Biochemist: The target is a DUF6625 family protein from Bacteroides fragilis, possibly just one domain: MNINTYKKMNKICLLEPYYGTFPNYFHLWIKSASLNPNIDFYIISDSFFPYELPPNIFLINMSLGEIKERLENAIGVSIKLPQPYKLCDYKPAYGLIFDDIVSKYDYWGWCDPDIIFGDLSLIFNKETLNEFDVIGGAGSMTIFKNTDFLKRCFLYTNPSIPSFSFDEIRCTSQSMIFDEWGAVNRTT

The starting design is a 66-residue minibinder: VRIFLLNLKEATQEQLVEVLQFLFPGIEVSEIQEVVQEAYEEYPDSDDPEDLFAQIFAELEARESR

Predicted complex (target, then binder):
């Protein structure tokens, strides 16, 4: 077999910044993620984390303030991030915020803590990944091909699609649910 | 396995059984269905579905360990 064929496996990371008390079923989330060993999961938090992690799940110690600073440095403008729920508006920016992690992967994305994974190979397989650059179920879980364009696409306005601009989103403390409207509608 | 993602707040009993078959492949589907049905009967108003799922998962883990 050709070594170059072996090296062309698609590498996927899913990012979950979470702040506060983890759900009482979170060990189920961990179990379900562990059964998808070809995907790496990153939990980003500075909250109390009393779980043992399987080999494909990583804990990154980072404050909410550090997330804010990383995004502001990457885009050169200020943002509002007064509480953890506002993070849903910045999910489309995770490729910039966590570039040090994402740079090692062919696809990056987000997932929520209140979902349970089944067999992710049903959607994240060679056929689907070759056909689509953006794949997912809106706000609960979405991945993007790791390209400079897709990491920055949340900054662009598509005049054919009525939606809030990122400038409108970043200037309010209120969640505008950008993870369901902004990223998917702007990248298609 | 026929399902790749389950949102806990919107899951039907059938969808839950499908994901639980993936998580517990050594437990017969009829046994998983029984555990799910009994939990839903104990919590017929699913105002707090996380406790319902935690109870189901704990019972299935106990059965897996036998």

Where does it sit?

Structural biologist: Across two neighbouring parts of the target. One is the I115–F117 strand with its flanking loops, plus L120, L122, I123 and M141. The other runs from the P23–Y25 loop into a helix bearing H27, L28, K31, S32 and L35. The binder pairs its own strand with the first, while its helices 1 and 3 help cover the second. All structures and binding changes here are a model's predictions, not measurements.

Biochemist: Each trial changes the binder and is compared with the template, the best design so far. Would L5→A hurt binding?

Structural biologist: No, it should help. In the binder's strand, L5 rests against the target's I115, F117 and M141, whereas alanine only grazes that surface. Meanwhile, binder F53 and A54 reach the target's Y25 and N24, so less bulk may let the binder settle better. This becomes the template.

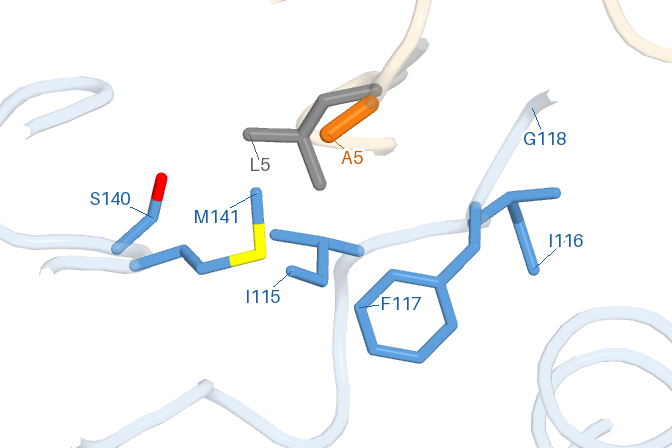
L5→A near the target's I115, F117 and M141, with the old side chain gray, the new one orange and target residues blue. The close-ups each come from a single predicted structure, whose polar contacts are dashed; the text follows the consensus of the predictions, so the two can differ.

Biochemist: Is F57→L affinity-enhancing, affinity-reducing or neutral?

Structural biologist: Affinity-reducing, by prediction. From helix 3, phenylalanine spans the target's H27, L28 and K31. Leucine misses K31, probably lacking the reach of a ring. The template stays.

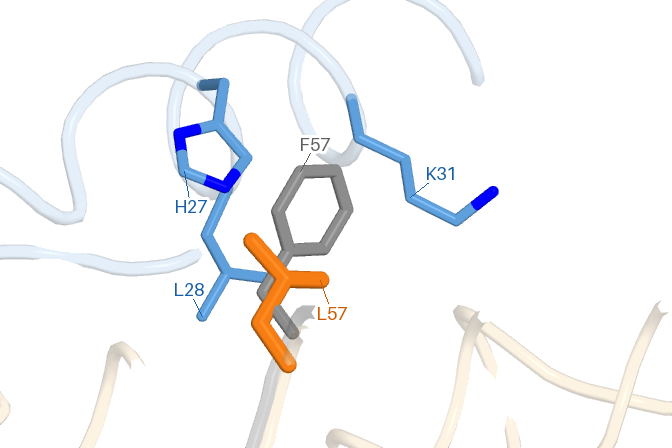
F57→L beside the target's H27, L28 and K31.

Biochemist: Before I order L6→Y/D51→L, does it hurt binding?

Structural biologist: Yes, predicted binding suffers badly. The binder's L6 makes a backbone hydrogen bond with target I116, and its D51 bonds to target N24. The variant has no reliable placement, so I can't describe new contacts or blame either change.

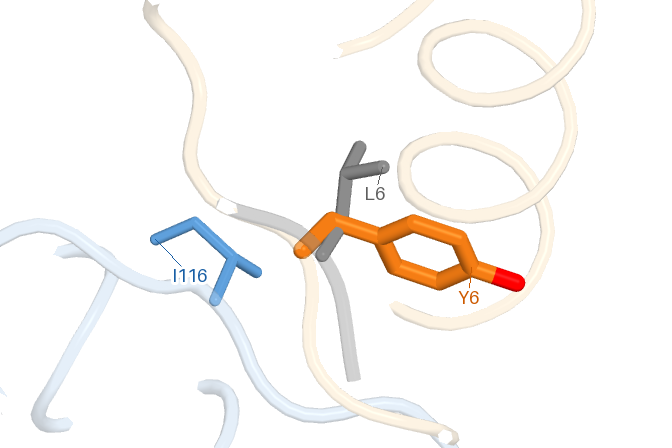
L6→Y by the target's I116.

Biochemist: Is R2→M/D51→S bad news?

Structural biologist: Yes, a large drop is expected. Methionine keeps arginine's contact with target L122, but serine gives up the hydrogen bond to target N24. Binder L8 also loses its backbone bond to target D114. A few new contacts apparently don't compensate.

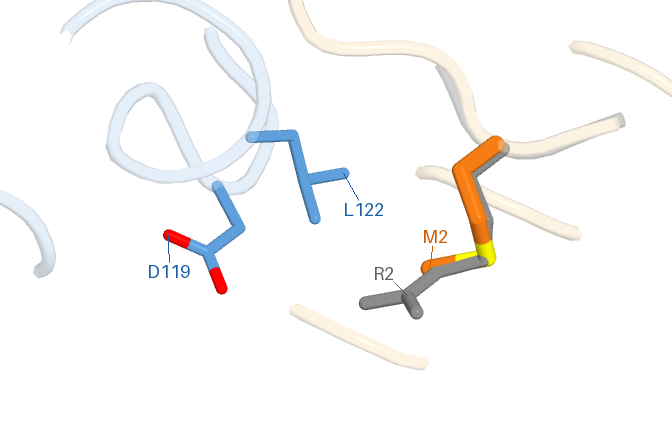
R2→M near the target's D119 and L122.

Biochemist: How would you describe the impact of L6→V/L8→Y/K9→N?

Structural biologist: Negative, most likely. Valine preserves the backbone bond to target I116, and position 9 only skims target D114 either way. Tyrosine keeps leucine's contacts with the target's Y25 and D114 but loses I116, and binder E50 loses its hold on target P23 and N24. The ring may fit poorly, though it isn't tested alone.

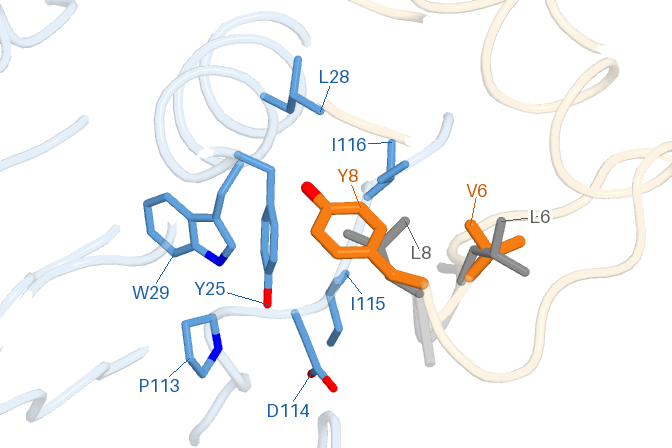
L8→Y and L6→V among the target's Y25, D114 and I116.

Biochemist: Is N7→D/V19→I/F53→M harmful or helpful?

Structural biologist: Neither; the prediction is roughly neutral. Isoleucine extends valine's contact with target I116 to F117 and G118, and methionine replaces phenylalanine against target Y25. However, aspartate puts a like charge near target D114, and binder D51 loses its hydrogen bond. These may cancel, and the template stays.

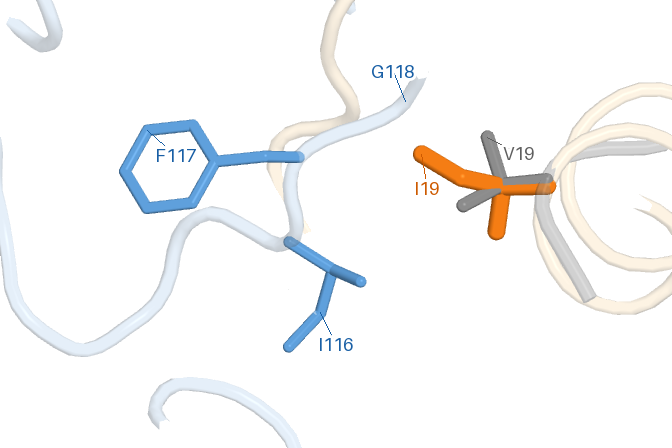
V19→I against the target's I116, F117 and G118.

Biochemist: Would A5→G/E50→D/F57→L weaken the complex?

Structural biologist: Yes, it's predicted to hurt severely, and the model can't place this binder with confidence. In the template, E50 lies along the target's P23–Y25 loop and bonds to its N24 backbone. F57→L is already unfavorable alone, and glycine might loosen the binder's strand, but their shares are unknown.

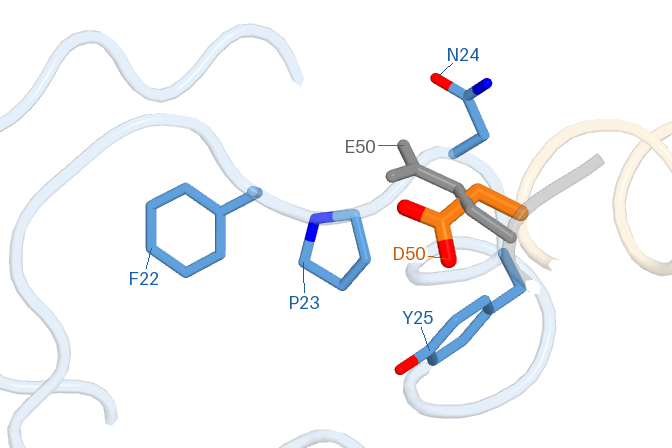
E50→D beside the target's P23, N24 and Y25.

Biochemist: How do you classify D51→V/F53→L/E64→Y?

Structural biologist: Strongly affinity-reducing, in the model. Leucine adds the target's L28 and I116 to phenylalanine's Y25 contact. But valine loses the hydrogen bond to target N24, and tyrosine loses the salt bridge to target K31. The extra nonpolar contact seems a poor trade for those polar links.

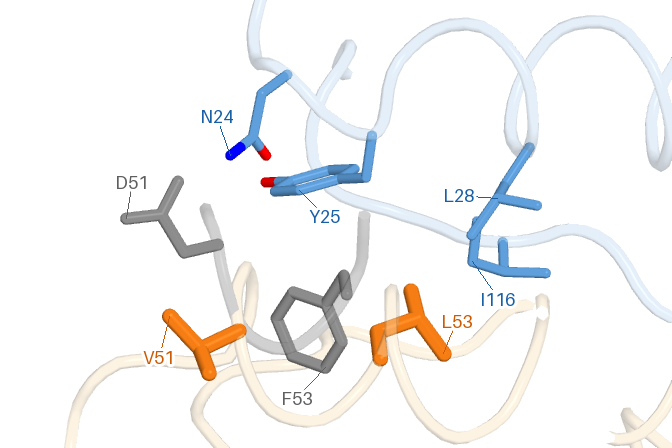
F53→L and D51→V near the target's N24, Y25, L28 and I116.

Biochemist: Before F4→P/V19→L/F57→Y goes on the order sheet, does it cost binding?

Structural biologist: No, it's expected to help. Proline keeps the backbone bond to target G118 and touches L122 and I123, though it gives up L120 and M141. Leucine still meets target I116, and tyrosine retains all of phenylalanine's partners. Binder E61 gains a salt bridge to target K31. No single change can take the credit, and all three enter the template.

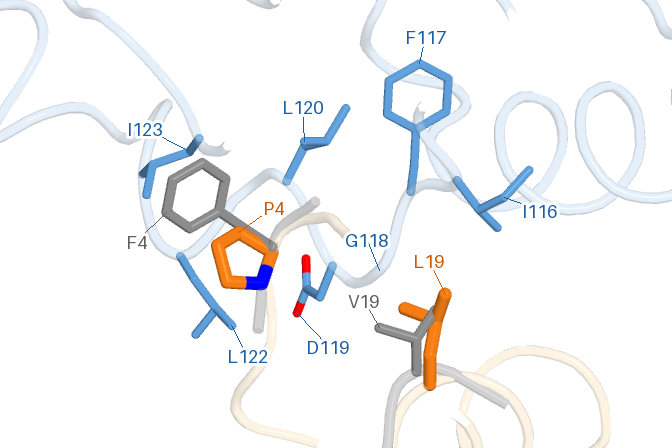
F4→P and V19→L by the target's I116, G118, L122 and I123.

Biochemist: Frankly, is I3→H/E50→M/Y57→L bad news?

Structural biologist: Yes, modelled binding falls sharply. Position 3 has little contact before or after. Methionine keeps target Y25 but loses P23 and the bond to N24's backbone, which needs a polar side chain. Leucine at 57 again misses target K31.

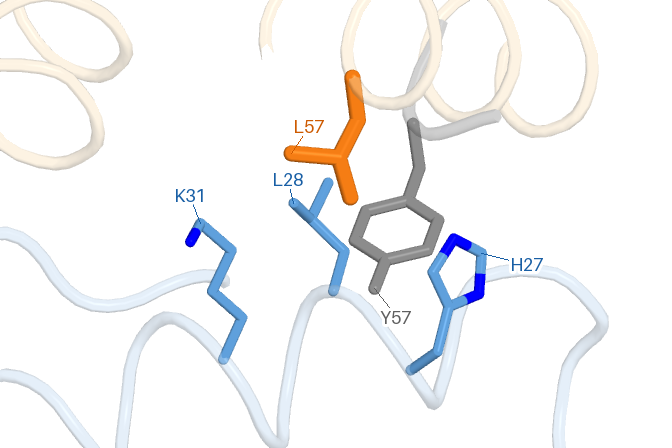
Y57→L beside the target's H27, L28 and K31.

Biochemist: What impact does L8→M/F22→M have?

Structural biologist: Negligible, most likely. Flexible M8 keeps leucine's contacts with the target's Y25 and I116 and the backbone bond to D114. M22 merely brushes target L35, where phenylalanine also covers G118 and D119. A new backbone bond from binder I3 to target D119 may offset that. Neither change is kept.

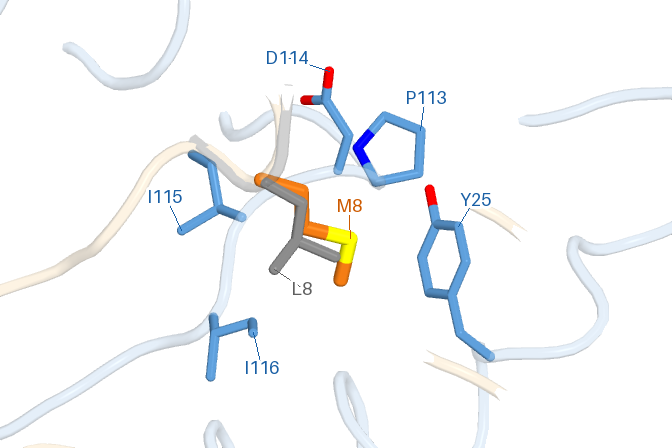
L8→M among the target's Y25, D114 and I116.

Biochemist: Is N7→D alone harmful or helpful?

Structural biologist: Neither, the model suggests. Both side chains lie against target I115. Aspartate sits near the target's negative D114, and binder E61 loses its salt bridge, yet neither seems to cost much. The template keeps asparagine.

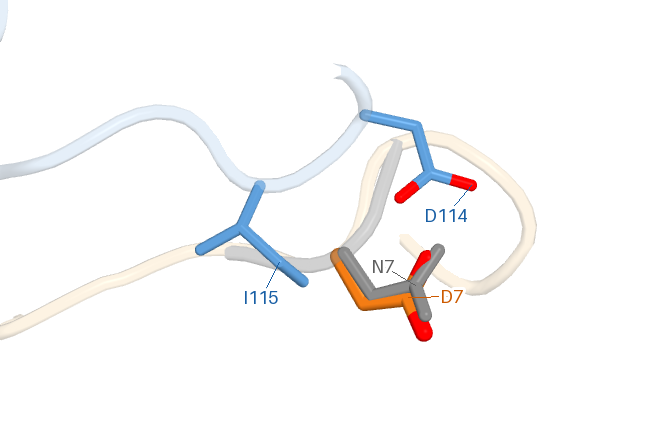
N7→D next to the target's D114 and I115.

Biochemist: Would L8→F hurt how the binder sticks?

Structural biologist: Yes, a large loss is predicted. Phenylalanine keeps leucine's partners, so its own contacts don't explain it. Binder E50 does lose its bond to the target's N24 backbone, as it does with tyrosine at 8. I infer that a rigid ring here disturbs the fit along that loop.

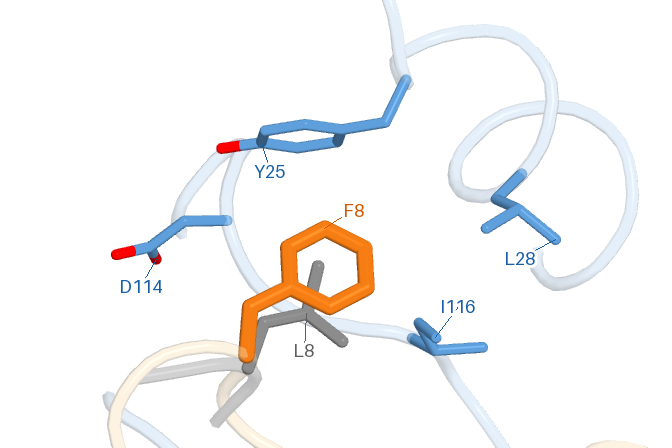
L8→F among the target's Y25, L28, D114 and I116.

Biochemist: Classify V1→Q/F24→W for me.

Structural biologist: Affinity-enhancing, as computed. Position 1 goes from grazing target L122 to no lasting contact. In the loop after helix 1, tryptophan adds target L28 to phenylalanine's K31 contact. Its broader ring is a plausible cause, though the changes aren't separated. Both join the template.

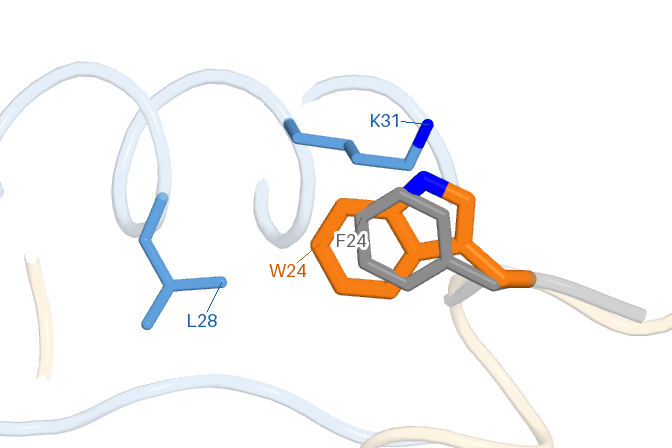
F24→W against the target's L28 and K31.

Biochemist: Before I order W24→F/Y57→F, does binding suffer?

Structural biologist: Yes, heavily, by prediction. Both positions return to their starting residues: binder F24 loses target L28, and binder F57 now misses target K31. The larger rings seem to cover this helix better together. The template keeps both.

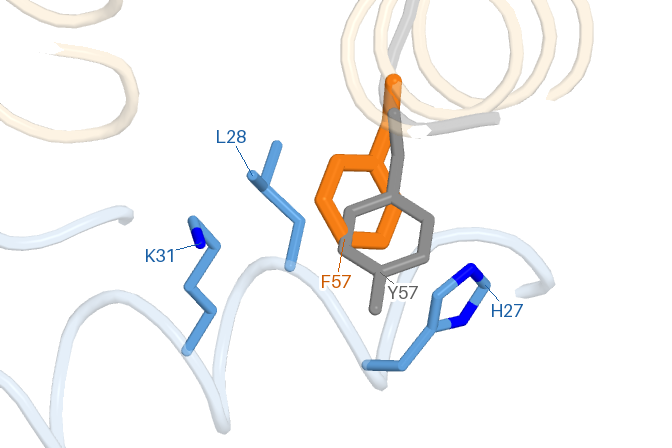
Y57→F beside the target's H27, L28 and K31.

Biochemist: Is P4→Y/E50→D/D51→R bad news?

Structural biologist: No, the predicted news is neutral. Tyrosine keeps the bond to target G118 and regains L120 and M141. Arginine loses the bond to target N24, but binder D50 bonds to N24 and to the backbone of N24 and Y25, perhaps covering for it. The template stays.

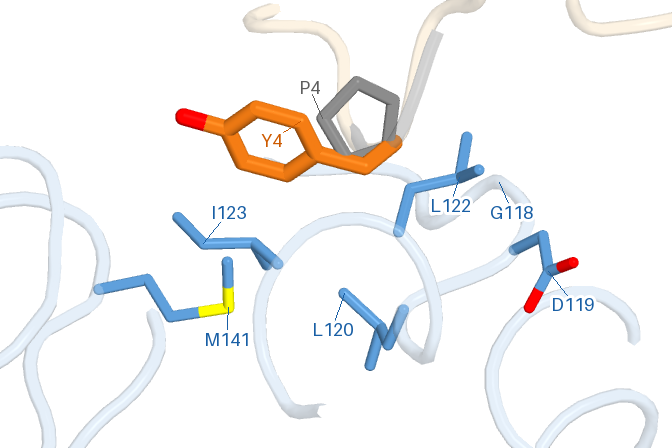
P4→Y near the target's G118, L120, L122, I123 and M141.

Biochemist: Which design is best overall?

Structural biologist: The one carrying V1→Q/F4→P/L5→A/V19→L/F24→W/F57→Y. It is predicted to bind far better than the start, with a confidently modelled interface.

Its sequence is: QRIPALNLKEATQEQLVELLQFLWPGIEVSEIQEVVQEAYEEYPDSDDPEDLFAQIYAELEARESR

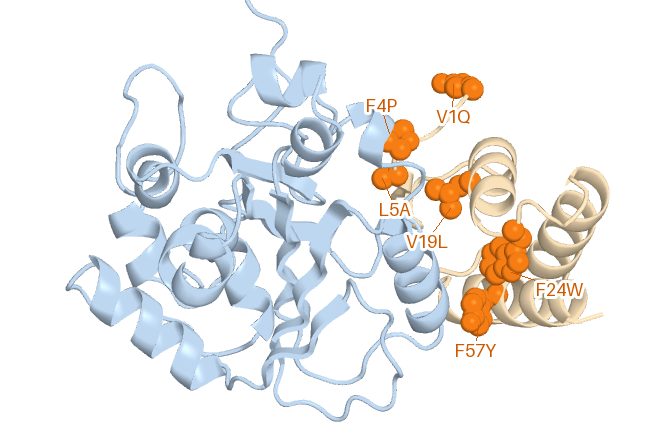
The final complex, with the target pale blue, the binder pale orange and side chains that differ from the start as orange spheres.

Biochemist: So what does this target want from a binder?

Structural biologist: The predictions favor backbone pairing from binder positions 4, 6 and 8 to the target's G118, I116 and D114. Along that stretch, they prefer small alanine at 5 and leucine or methionine at 8, while 4 tolerates proline or an aromatic ring. Nonpolar binder residues 19, 22 and 23 cover the target's strand and helix.

Against the target's L28 and K31, they favor broad rings, tryptophan at 24 and tyrosine at 57, with binder E61 and E64 pairing with the lysine's charge. The target's P23–Y25 loop seems to want hydrogen bonds from acidic residues at 50 or 51, and a nonpolar residue at 53.

Avoid rings at 8 and leucine at 57. Be wary of nonpolar replacements at 50 and 51, too, although that warning rests only on combined changes.